The target is an ester cyclase: MTATEKNKAVTRRFWEEVFNGRELSLIDELFTTDWVYHGVGGQKIYGLKGLKQFLTDYYTAFPDIQVKVENLIAEGDKVVSHVISHGTHKGELMGIAPTGKQVTVPVICISRFEGDKIVEDWEIIDLFGMLQQLDVIPSPGQK

The starting binder is a nanobody, numbered sequentially along its chain: DVQLVESGGGLVQPGGSLRLSCAASESDYDINTLAWYRQGPGEQRELVAVIDESGRTAYADSVKGRFTISRDNAKNMVYLLMSNLRPEDTAVYYCNRLFWGPWGQGTQVTVSS

Folding the sequences together gives this model.
Amino acid sequence: MTATEKNKAVTRRFWEEVFNGRELSLIDELFTTDWVYHGVGGQKIYGLKGLKQFLTDYYTAFPDIQVKVENLIAEGDKVVSHVISHGTHKGELMGIAPTGKQVTVPVICISRFEGDKIVEDWEIIDLFGMLQQLDVIPSPGQK
Amino acid sequence: DVQLVESGGGLVQPGGSLRLSCAASESDYDINTLAWYRQGPGEQRELVAVIDESGRTAYADSVKGRFTISRDNAKNMVYLLMSNLRPEDTAVYYCNRLFWGPWGQGTQVTVSS
């Protein structure tokens, strides 16, 4: 198995087993201890305690959240994930009280590998689309 | 870490205007998305306006057309210009980076005749 094939397999295990399966104990197997995240709003998260807390915060806001992996593309030491997240807003998110609305949010994530583990992630989400679906800002074409 | 401090609140008559400011405590202003929120007496905090790193903006329906969020990256400042103010705009106003806590003290806006 090539390095890129191995990296894609690790990335798929993260989305399917850790994120969807809630198996947070696997994080120590898939990620380096000096892992760094770069995300929405300039958010940075350092280390695996931070990653576990980050996922837990999402599960609190969207207890039913699941992702569908649309595509994984690997080159060199990086894997690009295109995933579609689905969830129901049942806990506080970004200072917004639960709305009960369902959201579908596309996500692009770039994971950098060191050896066979993820050492760094960059994430972009359709933030304005999510806020529109939560009905906290107007949707396009809404009268 | 960068601290965000709100200012510019006060007492204003209905129909009046006010400009709120949000200042970063450090010169290396690296905020991709920043939002204004407000919390009225006994109410939940609500999103008012958001601006991203490219300057794209969005507003809650309750303030659209009356409020304008803007940023000045050279001064490390974000502003909320509030026009045609109404009594229901009375609240403590907060600025924050999305996905971030804790909240600052905010700045009080009171719209009263």

All structures and effects on binding are computed, not measured, and reflect a prediction model's assessment of the interface.

## Trial 1: Thr33 and Leu98

Thr33→Val in CDR1 with Leu98→Phe in CDR3 gives a comparable predicted binder, so the starting design remains the incumbent. Val33 rests against target Gly41, which threonine only grazes. Phe98 keeps leucine's contact with target Leu127 but exchanges Met94 for Ile96, Met130 and Leu131. This broader hydrophobic contact brings the pair no evident advantage.

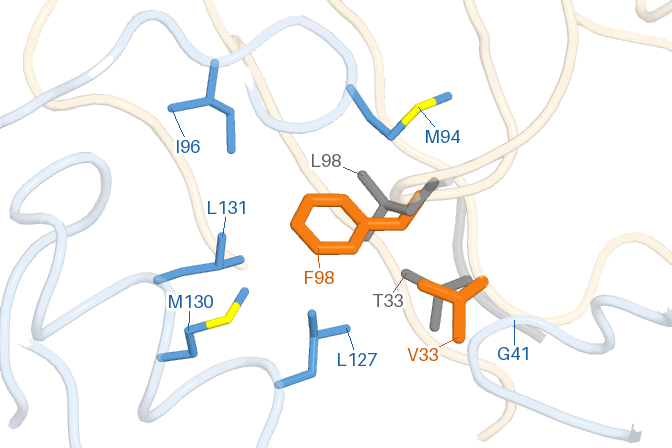
Thr33→Val and Leu98→Phe near target Gly41, Met94 and Leu127, with old side chains in gray, new ones in orange and target residues in blue. In every panel, a dashed line is a polar contact in that particular model; a bond that most other predictions lack is treated as absent in the text.

## Trial 2: Ile31 and Arg56

With Ile31→Val in CDR1 and Arg56→Lys in CDR2, the nanobody is a better predicted binder, and both substitutions are carried forward. Val31 brushes target Gly42, whereas isoleucine has no stable partner, and Lys56 lies against target Phe128 as arginine does. Binder Trp100 loses contact with target Gln43. These small changes do not explain the gain.

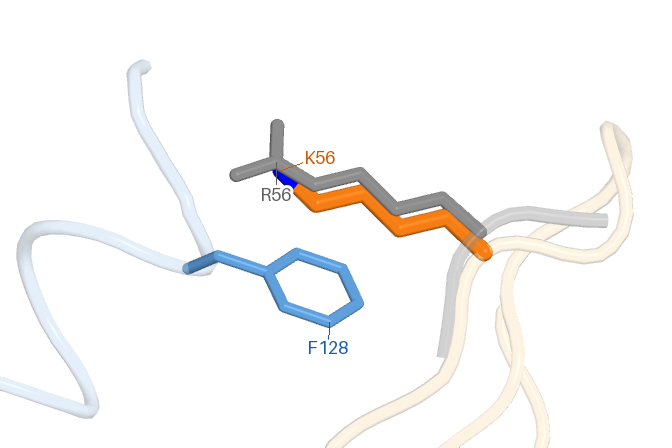
Arg56→Lys beside target Phe128.

## Trial 3: Thr33 and Ala58

Combining Thr33→Tyr with Ala58→Thr in CDR2 produces a far poorer predicted binder. In the incumbent, Thr33 forms a main-chain hydrogen bond with target Gly41 and touches Leu127, while Ala58 sits against target Phe128 and Ile137. The variant cannot be placed reliably. Both side chains grow, so crowding is plausible, but neither can be singled out.

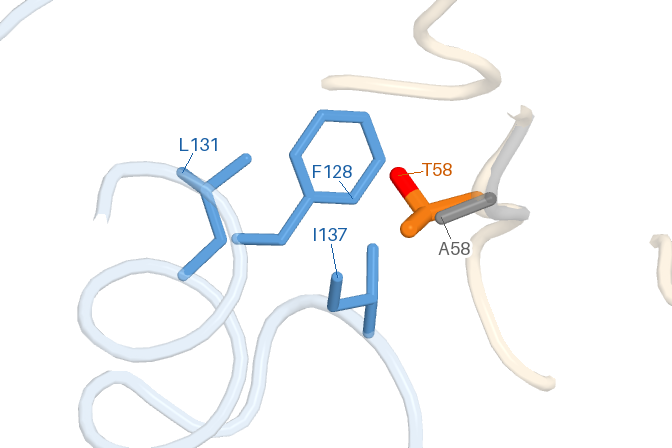
Ala58→Thr near target Phe128, Leu131 and Ile137, with the variant overlaid on the incumbent's pose.

## Trial 4: Asn32

Asn32→Tyr in CDR1 yields a better predicted binder, which becomes the incumbent. Asparagine only skims target Gly41 and Gly42, whereas tyrosine settles against Gly42. Binder Phe99 also gains contact with target Leu127. Glycine leaves the backbone exposed, and a flat aromatic ring probably covers that surface better than a short polar amide.

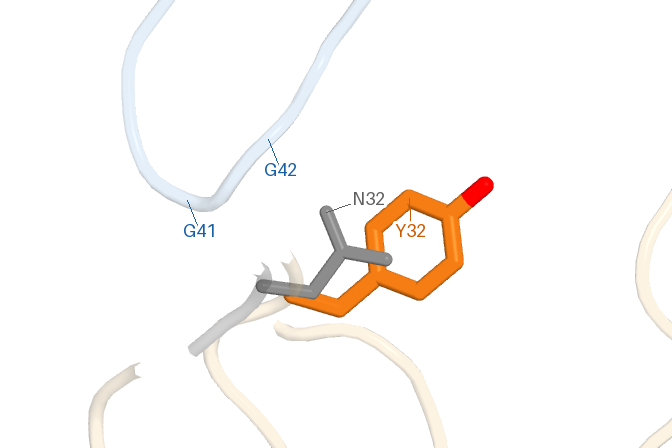
Asn32→Tyr beside target Gly41 and Gly42.

## Trial 5: Asp52 and Phe99

The variant carrying Asp52→Glu in CDR2 and Phe99→His in CDR3 is an equivalent predicted binder, and the incumbent stays. Either acidic side chain touches target Phe128. His99 retains target Gln43 and Met94 but loses Val40 and Leu127, and the binder's framework Tyr37 stops packing against Met94. Some hydrophobic contact here appears dispensable.

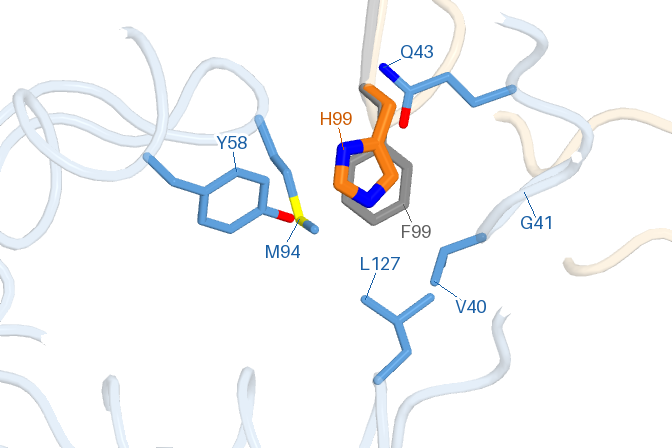
Phe99→His among target Val40, Gln43, Met94 and Leu127.

## Trial 6: Leu98

Leu98→Ile makes neither a better nor a poorer predicted binder and is not retained. Isoleucine, which branches closer to the backbone, preserves the contact with target Met94 and gives up Leu127. Reaching Leu127 from this position therefore seems unnecessary.

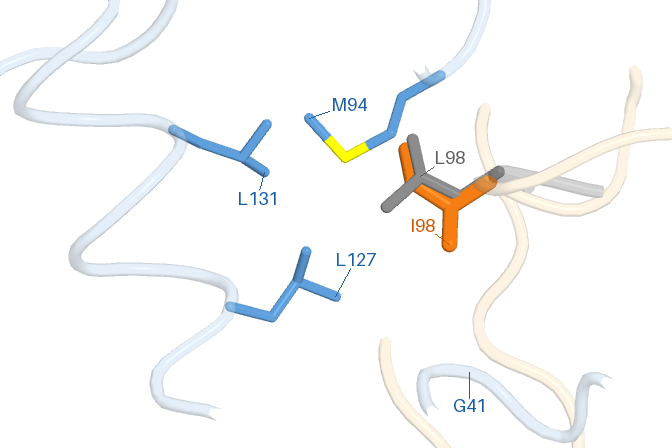
Leu98→Ile near target Met94 and Leu127.

## Trial 7: Trp100

After Trp100→Tyr in CDR3, the design is a similar predicted binder, leaving the incumbent in place. Tryptophan lies against target Gln43 and Asp57 in the current model, while tyrosine meets Gln43 and Phe54. The site appears to accept either aromatic side chain.

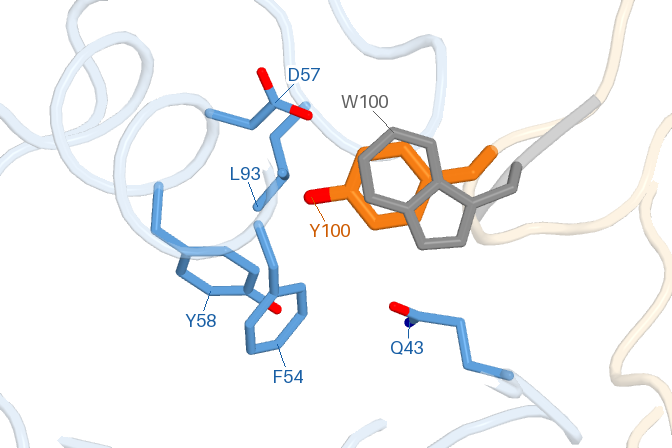
Trp100→Tyr near target Gln43, Phe54 and Asp57.

## Trial 8: Ala58 and Trp100

Ala58→Phe with Trp100→Ser results in a much poorer predicted binder. Phe58 reaches the same target residues as alanine, Phe128 and Ile137. Ser100 loses tryptophan's hold on target Gln43 and Asp57, and binder Tyr37 no longer packs against target Met94. The cost could come from lost CDR3 contact, added CDR2 bulk or both.

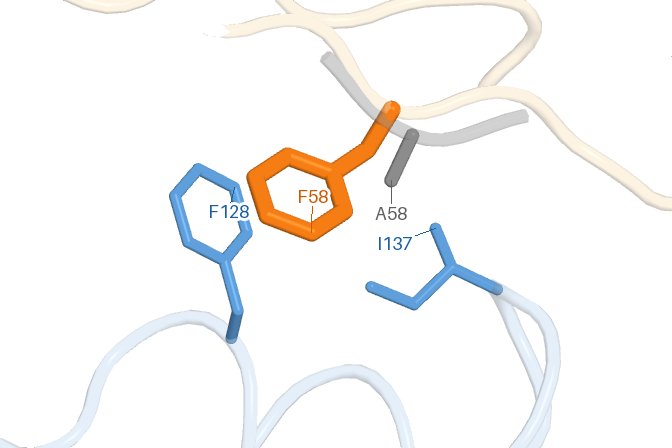
Ala58→Phe beside target Phe128 and Ile137.

## Trial 9: Phe99

Phe99→Trp gives a predicted binder on a par with the incumbent, which is kept. The indole retains target Val40, Gln43 and Met94, trades Leu127 for Phe54 and Tyr58, and forms a hydrogen bond with Gln43. Binder Trp100 also reaches Phe54. Additional contacts thus need not improve the prediction.

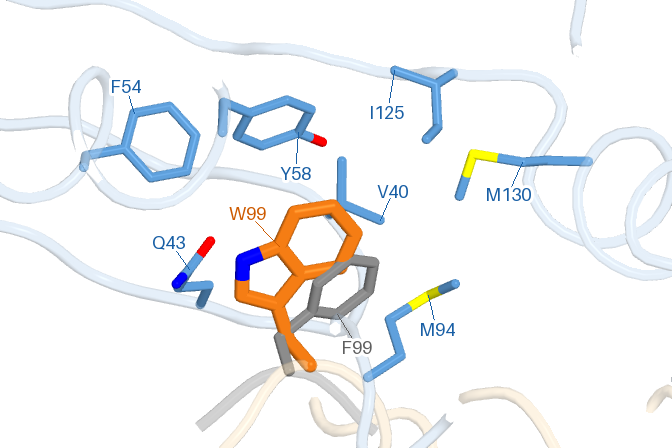
Phe99→Trp among target Val40, Gln43, Phe54, Tyr58 and Met94.

## Trial 10: Leu98 and Phe99

Together, Leu98→Tyr and Phe99→Tyr make a far poorer predicted binder. Both original residues lie against target Met94 and Leu127, but no dependable arrangement emerges for the variant. Burying hydroxyl groups on this largely nonpolar patch may be costly, although the uncertain structure cannot confirm it.

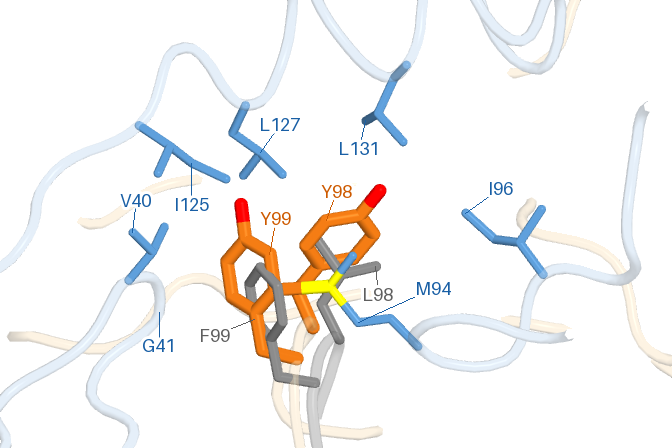
Leu98→Tyr and Phe99→Tyr with target Val40, Met94 and Leu127.

## Trial 11: Val50 and Phe99

With Val50→Phe in CDR2 and Phe99→Tyr, the design is a much poorer predicted binder. The incumbent's compact Val50 rests on target Phe128, and its Phe99 spans target Val40, Gln43, Met94 and Leu127. The variant's position is uncertain, so crowding at Phe128 and an unsatisfied tyrosine hydroxyl remain only possible causes.

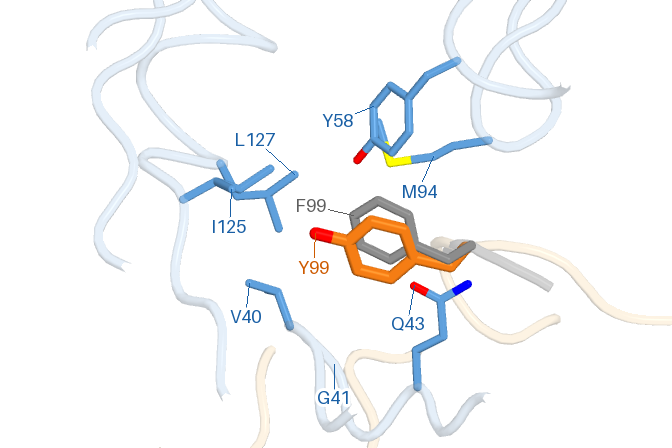
Phe99→Tyr with target Val40, Gln43, Met94 and Leu127.

## Trial 12: Phe99

The Phe99→Arg variant is about as good a predicted binder as the incumbent and does not replace it. Arginine gives up the ring's packing and merely grazes target Met94 and Gly95. Binder Tyr37 loses its packing on Met94, while Trp100 gains target Tyr58. That gain may compensate, but the contacts do not readily explain such tolerance.

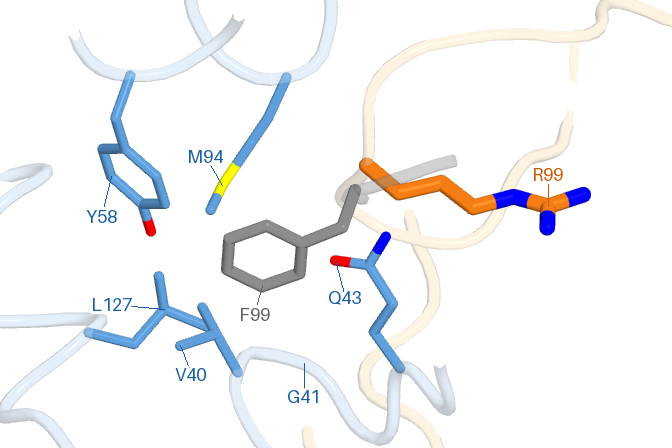
Phe99→Arg near target Val40, Gln43, Tyr58 and Met94.

## Trial 13: Thr33 and Phe99

Pairing Thr33→Ile with Phe99→Tyr gives a poorer predicted binder. Ile33 touches target Gly41 and Leu127 but lacks the main-chain hydrogen bond to Gly41. Tyr99 keeps target Val40, Gln43 and Met94 while losing Leu127. Every variant containing Tyr99 has fared worse, which casts suspicion on it, though it is always accompanied by another substitution.

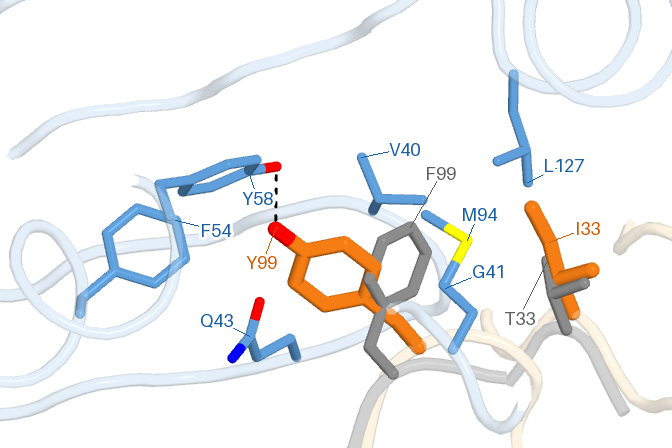
Thr33→Ile and Phe99→Tyr near target Gly41, Gln43, Met94 and Leu127.

## Trial 14: Val50 and Trp100

Val50→Asn and Trp100→His leave the nanobody a far poorer predicted binder. Valine's contact with target Phe128 and tryptophan's with Gln43 and Asp57 cannot be followed into the variant, whose placement is unreliable. Both replacements are more polar, so reduced hydrophobic packing is a reasonable inference.

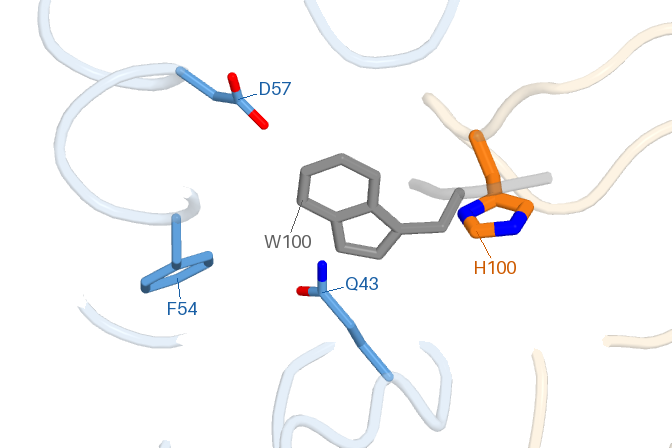
Trp100→His near target Gln43, Phe54 and Asp57, with the variant overlaid on the incumbent's pose.

## Trial 15: Thr57 and Gly101

Thr57→Ile in CDR2 with Gly101→Lys in CDR3 produces a better predicted binder, and both pass into the incumbent. Binder position 57 only brushes target Phe128, before and after. Lys101 forms a salt bridge with target Asp57, where glycine has no lasting contact, and binder Phe99 exchanges target Leu127 for Leu93. The charge pair is a plausible contributor, but the two substitutions are not tested separately.

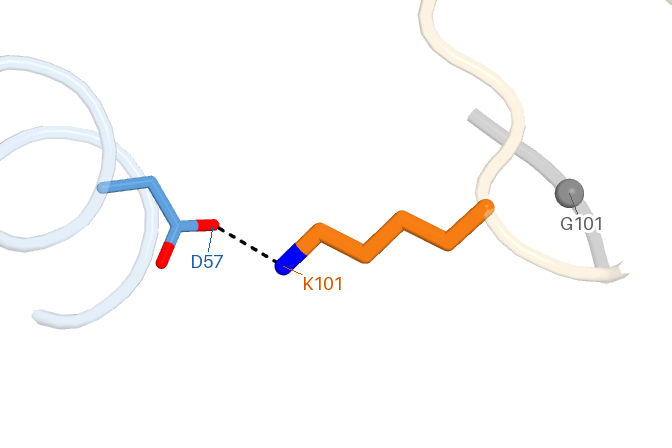
Gly101→Lys beside target Asp57.

## Trial 16: Val31 and Leu98

Val31→Ile with Leu98→Ile amounts to an equivalent predicted binder, and the incumbent stands. Either residue at position 31 lightly touches target Gly41 and Gly42, and Ile98 again keeps target Met94 without Leu127. Since Leu98→Ile alone is also neutral, valine at position 31 probably matters little in this background.

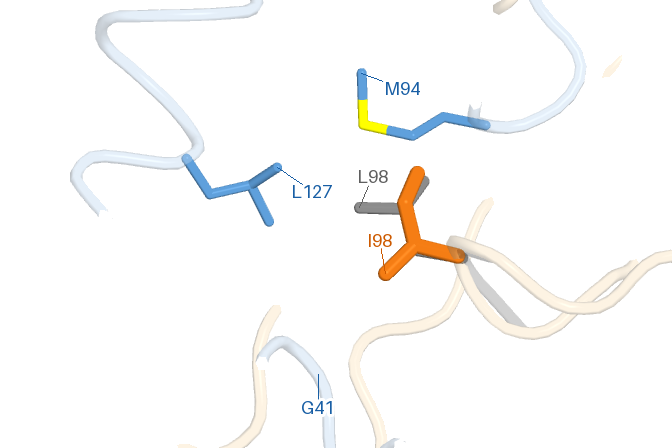
Leu98→Ile near target Gly41, Met94 and Leu127.

## The resulting design

The best design carries Ile31→Val, Asn32→Tyr, Arg56→Lys, Thr57→Ile and Gly101→Lys. It is a far better predicted binder than the starting nanobody, and its interface is modelled with confidence.

Its sequence is: DVQLVESGGGLVQPGGSLRLSCAASESDYDVYTLAWYRQGPGEQRELVAVIDESGKIAYADSVKGRFTISRDNAKNMVYLLMSNLRPEDTAVYYCNRLFWKPWGQGTQVTVSS

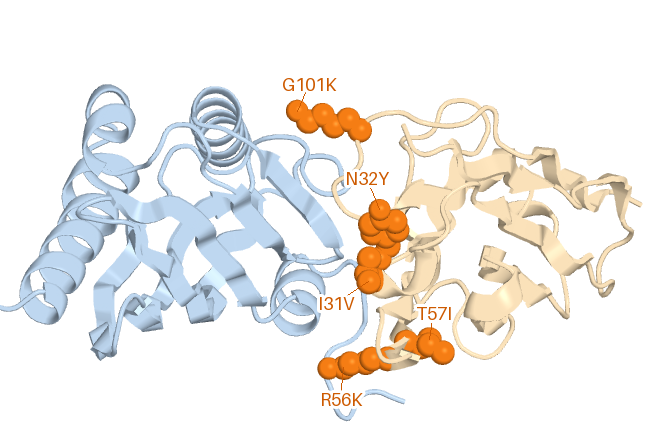
The final complex, with the target in pale blue, the binder in pale orange and side chains that differ from the start as orange spheres.

## What the target asks of a binder

Along target Gly41 and Gly42, the predictions favor an aromatic residue at binder position 32, where tyrosine is the only substitution shown to help on its own, beside Thr33 and its main-chain hydrogen bond. Around target Phe128, they favor keeping the compact, nonpolar Val50 and Ala58, accompanied by Asp52 and Lys56. Framework Asp61 extends this surface to target Pro138. Opposite target Asp57, a positive side chain at binder position 101 appears useful.

Target Met94 and Gly95 are covered by framework Tyr37, which hydrogen-bonds to the Met94 backbone, together with binder Trp103, Leu98 and Phe99. Position 98 accepts several hydrophobic side chains, and position 99 tolerates tryptophan, histidine and even arginine without gain. Tryptophan or tyrosine is the safer choice at position 100, although it is not among the final design's main contacts.

The predictions disfavor designs with tyrosine at binder position 98 or 99, tyrosine or isoleucine at 33, a bulky or polar residue at 50, a larger one at 58, or serine or histidine at 100. Each of these cautions rests on paired substitutions and is therefore provisional for any single position.